# An antibody Fv at the surface of RecJ

The target comes from RecJ, a bacterial exonuclease specific for single-stranded DNA.

Target sequence: MTRVLTDRDTGDETLALYAPLDVLAWRYEQLEQAGYPVLVALELAENPGVDLHRACEMLGNGASVEDAVRILV

Starting design: VH: QVQLVQSGAEVKKPGASVKVSCKASGYISTRDSIHWVRQAPGQRLEWMGWILIGYDLTRYSQKFQDRVTITRDTSTTTAYMELSSLRSEDTAVYYCALMRSATLILALDIWGQGTMVTVSS VL: DIVMTQSPDSLAVSLGERATINCKSSQSSYNPPLGKNVLAWYQQKPGQPPNLLIYWASTRASGVPDRFSGSGSGTDFTLTISSLQAEDVAVYYCHQQYGSRSTFGGGTKVEIK

This is the structural model for those sequences.
């Protein structure tokens, strides 16, 4: 789940990133390589509650994308 | 090469539901998504949600999440959008559009012809 | 949700002249996992579905004439038609994919002056 923060000074909304950009990009790449479609992989990569190893392992063990998402989110 | 063909126009009364179909001809990956976008007469495009063709996995716009259901039939490569509790404000052309997963473009490059839904008393 | 604001709402441009359309989003279009500004432009002619023109802010879709170009990054984007043709009369929309969700701009109607 991606959080949106509002800048108090300008009123602009920004994406609240729980991790450095390189880490998020790496999480996306691992999820995509494990078999998650792009829209799902992006959503999961940005969710701090998603354990990357577990998410990748679930597909490696034969879980469907649908079932994996239901469990992980 | 891929084409999206939608069901025909509908006329409905307030309070009813409508279900629009979107059939893909040509190859669609299980990883691709079908998006639903509507446009009231003279108004902007509104994104409603998407479904993955290969999975029963959907995401909805907050505006529509209480009234829209998107489903699919993988055997016919068809997506469906059902909008319930129709109001006159729901009078619009409803489009389906394809977003291909493998290209990472993240844009809607193939569109259906649109389905006019008219809600009138 | 993310707000996409297009300007102007409409513009009239003489044949052969430059048309410039702006799009501002309330949230950066930069997608860190992909390393791209995930911003698209669509053309919609009367009675037709939208047609993809530009993706990743500045990349022309296949078959789109060279007179169409996109630029910008972050929150501010521009579609330019360098030499307006009669067939370019249409409404133009910007579009942002934010994670798994999408938002369209309000549209800009382009007419011949």

The structures here are modeled, so every effect on binding is a prediction. Binder residues are marked heavy or light and numbered sequentially along each chain; all others belong to the target.

The starting design covers a largely helical, hydrophobic surface. Heavy CDR3 rests on Val38 and Leu39, heavy CDR2 spans Pro37, Leu39, Val65 and Val69, and light CDR1 lies against Leu21, Leu24, Tyr28 and Leu42. Heavy Arg31 and heavy Arg59 form salt bridges with Glu32 and Glu43, respectively. Each variant is built from the incumbent, the best design so far, and compared with it.

## Around Val38

Problem: Is heavy L106F with light Y30F/S100K deleterious to binding?

Solution: Yes, it is predicted to be severely deleterious. Heavy Leu106 packs against Val38, where a rigid ring may fit poorly. Light Tyr30 only grazes Leu21, as light Ser100 does Leu39 and Glu43. The variant has no reliable pose, and the substitutions cannot be judged separately.

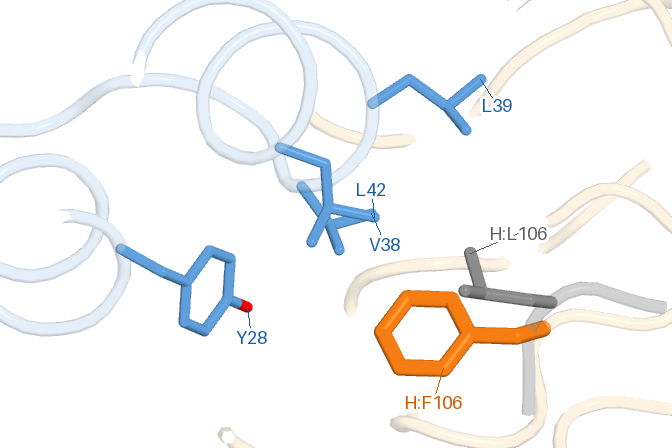
Heavy L106F overlaid on the earlier pose near Val38 and Leu39, with the old side chain gray, the new one orange and target residues blue. In every panel, a dashed line is a polar contact in that particular model; the description keeps to bonds found in a majority of the models.

Problem: Is heavy R31N/S101R with light G99R an upgrade or a downgrade?

Solution: A predicted downgrade. Heavy Asn31 cannot keep the salt bridge to Glu32. Bulky arginines replace heavy Ser101, which hydrogen-bonds to the Val38 backbone, and light Gly99, which skims Leu39 and Leu42. Crowding is plausible, but no dependable structure shows it.

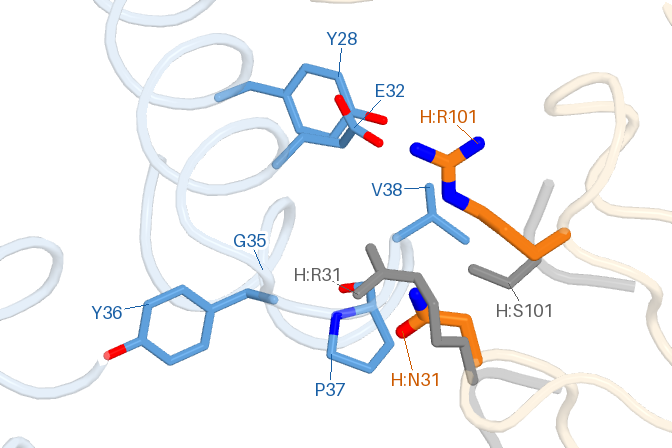
Heavy R31N/S101R overlaid on the earlier pose near Glu32, Pro37 and Val38.

## Heavy CDR2 and neighboring loops

Problem: Say we engineer heavy L57S into the binder. Gain, loss, or no real change?

Solution: A large predicted loss. Heavy Leu57 sits against Val69, and with serine the model finds no convincing pose. A small polar side chain probably leaves this hydrophobic spot uncovered.

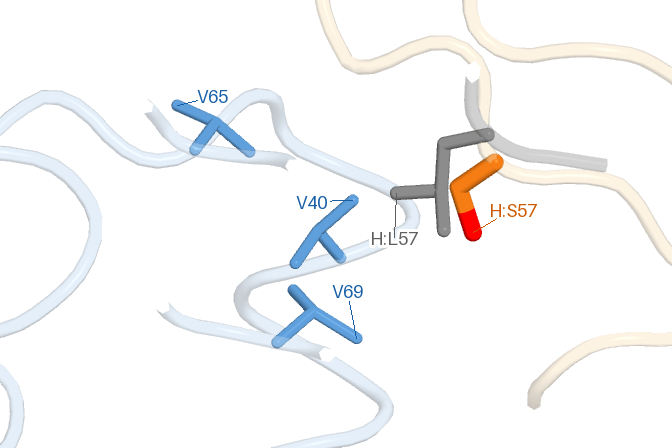
Heavy L57S overlaid on the earlier pose near Val40, Val65 and Val69.

Problem: Determine whether heavy D56P with light G99N retains, exceeds, or falls short of the incumbent's binding.

Solution: It is predicted to fall short. Replacing heavy Asp56 removes a negative charge near Glu66, but proline constrains the backbone, and light Asn99 adds a polar side chain near Leu39 and Leu42. With the pose uncertain, either could be responsible.

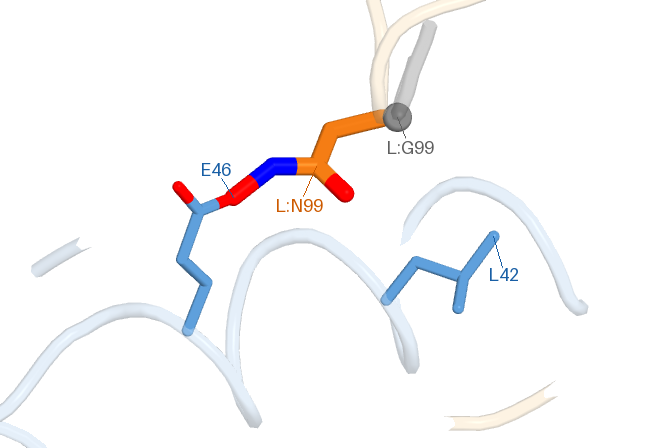
Light G99N with Leu42 and Glu46.

Problem: Does heavy R31G/D56S retain less affinity than the incumbent?

Solution: No, its predicted affinity is about the same. Heavy Gly31 gives up the Glu32 salt bridge and the hydrogen bonds to the Gly35 and Tyr36 backbone, and only brushes Pro37. Heavy Ser56 removes the like charge beside Glu66. The pose shifts, and heavy Leu106 leaves Val38. Relieved repulsion may offset the losses, or the arginine may contribute little.

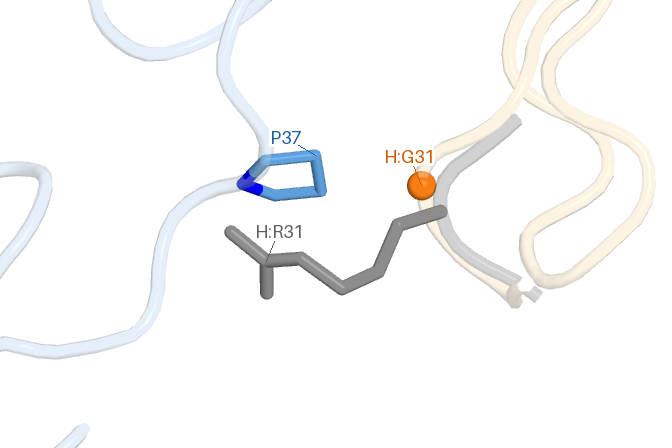
Heavy R31G beside Pro37, with the old binder overlaid on the new pose.

Problem: Is heavy W50N/R59L with light S100N deleterious?

Solution: Yes, deleterious in the prediction. The variant removes the heavy Trp50 ring from Leu39 and the heavy Arg59 charge from Glu43, while altering light Ser100 beside both. No trustworthy pose emerges, so the cost of each remains unknown.

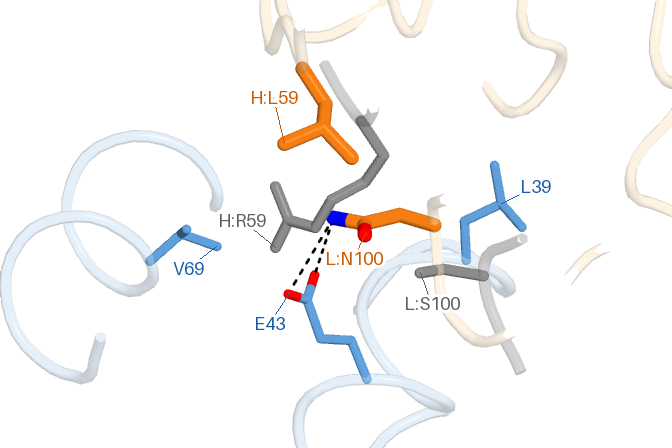
Heavy R59L and light S100N with Leu39, Glu43 and Val69.

## The CDR1 loops and heavy position 55

Problem: Is heavy R31K with light P32L an upgrade or a downgrade?

Solution: A predicted upgrade, and it becomes the incumbent. Heavy Lys31 lies against Gly35 and Pro37, without the arginine's salt bridge or backbone hydrogen bonds. Light Leu32 keeps the proline's contact with Leu21 and also reaches Leu24. Wider hydrophobic coverage could explain the gain, though neither substitution is isolated here.

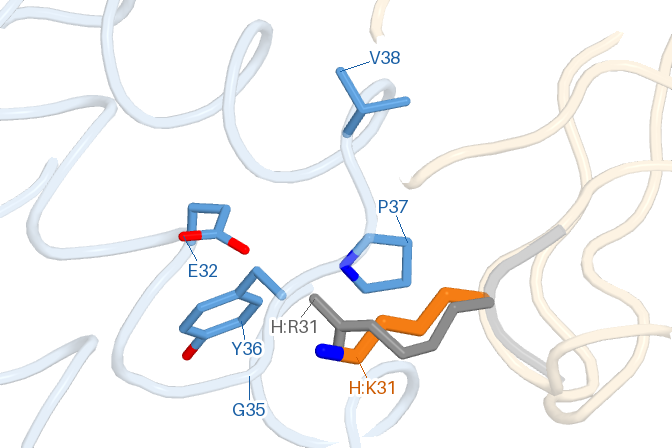
Heavy R31K with Glu32, Gly35 and Pro37.

Problem: Say we introduce heavy W50F/Y55F with light Y30D. Gain, loss, or no real change?

Solution: A large predicted loss. The heavy Trp50 ring shrinks over Leu39, heavy Tyr55 loses its hydroxyl near Pro37, Val65 and Glu66, and light Asp30 brings a charge toward Leu21. Lost packing or a poorly solvated charge may be the cause, but there is no reliable pose to check.

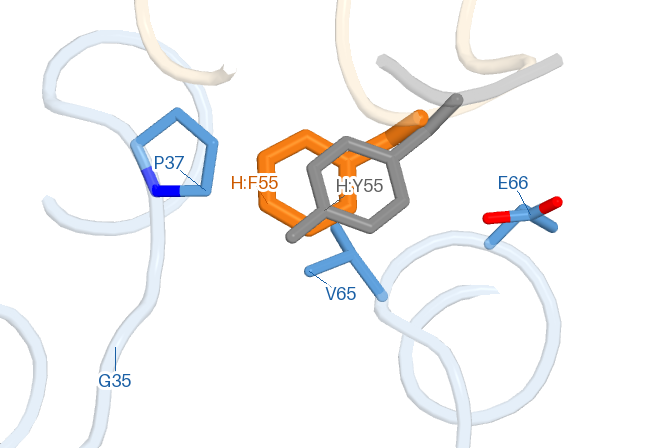
Heavy Y55F overlaid on the earlier pose near Pro37, Val65 and Glu66.

Problem: Determine whether heavy K31V/Y55D with light Y98R retains, exceeds, or falls short of the incumbent's binding.

Solution: It is predicted to exceed it, and all three substitutions carry forward. Heavy Val31 keeps Pro37 but loses Gly35. Heavy Asp55 gives up the tyrosine's contact with Pro37 and hydrogen-bonds to the backbone of Val65 and Glu66, despite the nearby like charge. Carboxylates suit the exposed amides at the start of a helix, which may be the benefit here.

Heavy Leu52 now also reaches Val65, and heavy Leu57 reaches Val40 and Glu66. Light Arg98, like the tyrosine before it, makes no steady contact. The credit belongs to the combination.

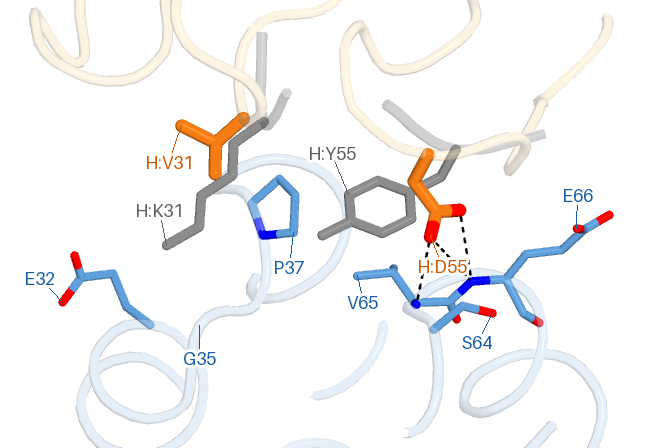
Heavy K31V/Y55D with Pro37, Ser64, Val65 and Glu66.

## The Val40 and Val38 patches

Problem: Does heavy L57E retain less affinity than the incumbent?

Solution: Yes, far less is predicted, and the pose becomes unreliable. Heavy Leu57 fits among Val40, Glu66 and Val69. Glutamate would put a negative charge against hydrophobic side chains and beside another glutamate. Together with the serine result, this suggests a need for nonpolar bulk.

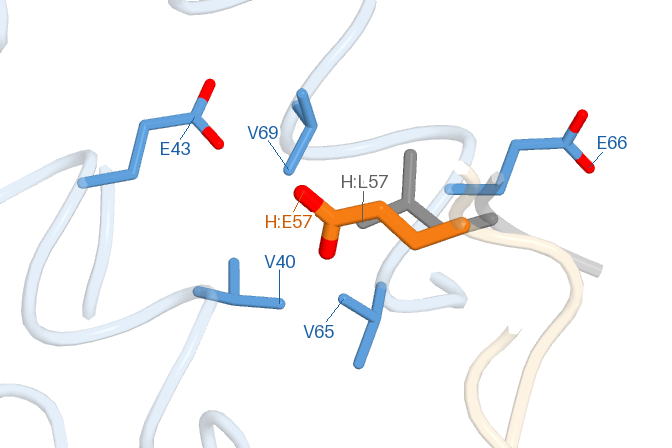
Heavy L57E overlaid on the earlier pose near Val40, Glu66 and Val69.

Problem: Is heavy S33R/S101N/L104Q deleterious?

Solution: Yes, strongly so in the prediction. Heavy Ser101 and heavy Leu104 both lie against Val38, a poor partner for polar amides. Heavy Arg33 adds bulk and charge where serine just skims Leu39. The hydrophobic center is probably disrupted, though no credible pose shows how.

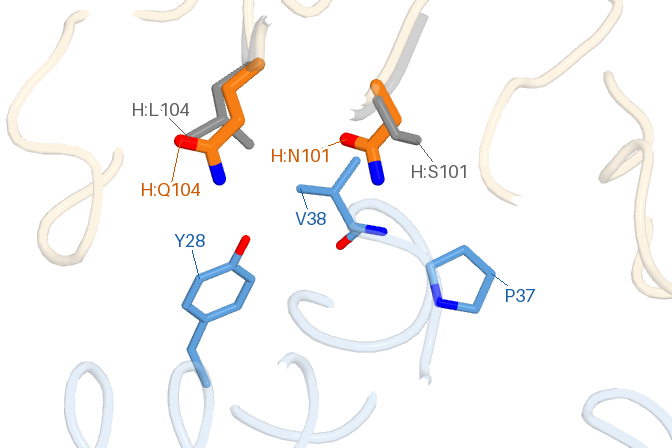
Heavy S101N/L104Q overlaid on the earlier pose near Tyr28, Pro37 and Val38.

## Light CDR1 and heavy CDR2

Problem: Is heavy R59W with light P33R/L34E an upgrade or a downgrade?

Solution: A steep predicted downgrade. Heavy Trp59 trades the Glu43 salt bridge for packing against Glu43 and Val69. Light Arg33 keeps Tyr28 and pairs with Glu32, but loses the proline's contacts with Leu24, Ala25 and Leu42. Light Glu34 lets go of Tyr28.

The pose shifts: heavy Leu104 and heavy Leu106 leave Val38, and heavy Leu52 leaves Val65. The new salt bridge and some added light CDR1 packing apparently cannot compensate.

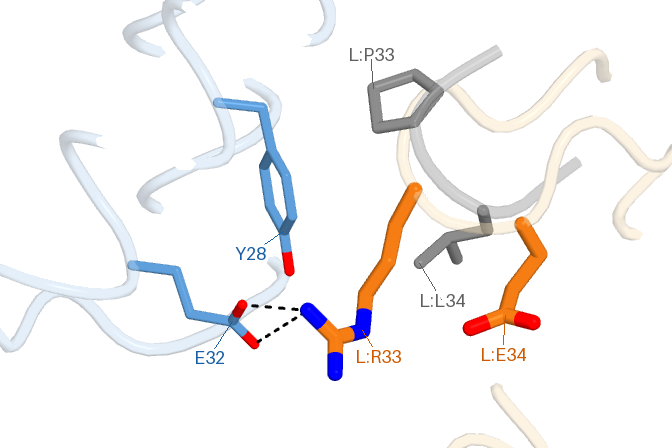
Light P33R/L34E with Tyr28 and Glu32, with the old binder overlaid on the new pose.

Problem: Say we engineer in heavy L57V with light P33S/N37G. Gain, loss, or no real change?

Solution: A large predicted loss. The shorter heavy Val57 touches Val65 and Glu66 but misses Val40 and Val69. Light Ser33 keeps only Tyr28, and light Gly37 drops a faint contact with Asp7. Heavy Asp55 loses its backbone hydrogen bonds, and heavy Leu52 leaves Val65. Smaller side chains seem to loosen both flanks, despite new packing on Leu21 and Leu42.

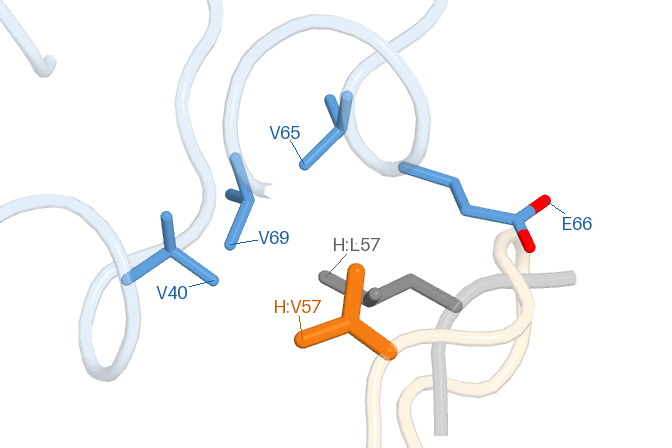
Heavy L57V with Val40, Val65, Glu66 and Val69.

## The heavy-chain loops

Problem: Determine whether heavy V31K retains, exceeds, or falls short of the incumbent's binding.

Solution: It is predicted to exceed it and becomes the incumbent. Heavy Lys31 keeps Pro37 and regains Gly35 without a salt bridge, so its reach may matter more than its charge. Elsewhere, light Asn31 meets Leu42, light Pro33 meets Glu46, and light Arg98 forms a salt bridge with Glu46. The local contacts do not explain these distant gains.

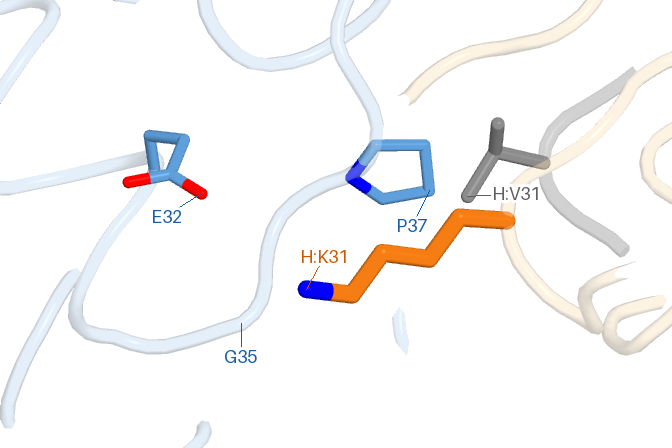
Heavy V31K with Glu32, Gly35 and Pro37.

Problem: Does heavy L57K/S101W retain less affinity than the incumbent?

Solution: Yes, much less is predicted. Heavy Lys57 brings charge to Val40 and Val69, even if Glu66 is nearby. Heavy Trp101 places a large ring where serine fits against Val38 and hydrogen-bonds to its backbone. Either could account for the lack of a dependable pose.

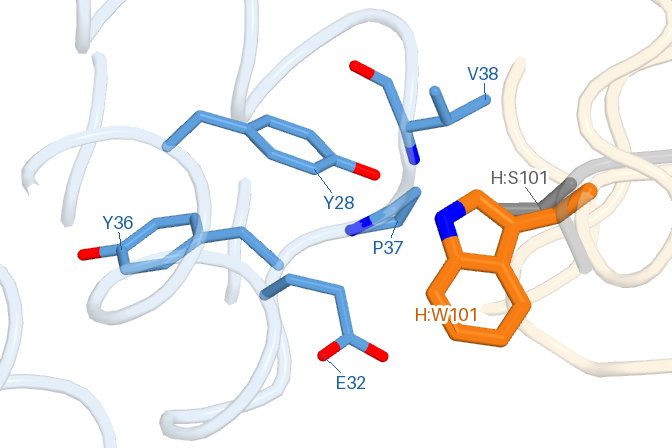
Heavy S101W overlaid on the earlier pose near Tyr28, Pro37 and Val38.

## What RecJ wants from a binder

The best design carries heavy R31K/Y55D and light P32L/Y98R. Its modeled interface is confident, and it is predicted to bind far better than the start.

Final design: VH: QVQLVQSGAEVKKPGASVKVSCKASGYISTKDSIHWVRQAPGQRLEWMGWILIGDDLTRYSQKFQDRVTITRDTSTTTAYMELSSLRSEDTAVYYCALMRSATLILALDIWGQGTMVTVSS VL: DIVMTQSPDSLAVSLGERATINCKSSQSSYNLPLGKNVLAWYQQKPGQPPNLLIYWASTRASGVPDRFSGSGSGTDFTLTISSLQAEDVAVYYCHQQRGSRSTFGGGTKVEIK

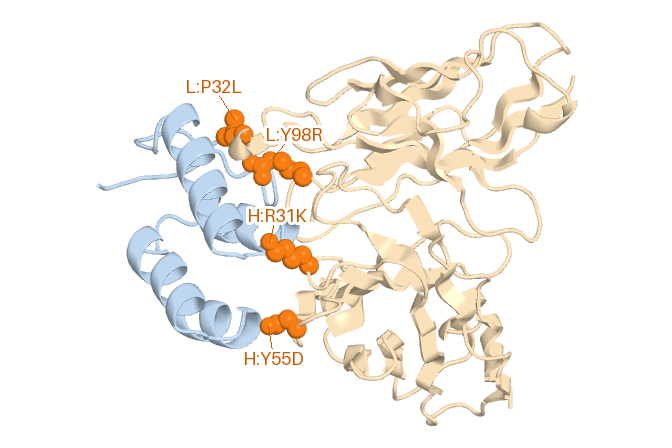
The final complex, with the target pale blue, the binder pale orange and side chains that differ from the start as orange spheres.

The predictions favor a hydrophobic center: heavy Trp50 and heavy Met99 on Leu39, and heavy Leu104 and heavy Leu106 on Val38, with the small heavy Ser101 bonded to its backbone. On one flank, heavy Leu57 covers Val40 and Val69. On the other, light Leu32, light Pro33 and light Leu34 cover Leu21, Leu24, Tyr28 and Leu42.

At the edges, they favor heavy Lys31 along Gly35 and Pro37, heavy Asp55 at the Val65 and Glu66 backbone, and positive partners for Glu43 and Glu46 in heavy Arg59 and light Arg98. A salt bridge to Glu32 appears dispensable.

They disfavor shortening or charging heavy Leu57, adding bulk or polar groups around Val38, and trading away the packing of light Pro33. The evidence is most direct for heavy positions 31 and 57; the other preferences are inferred from contacts and combined substitutions.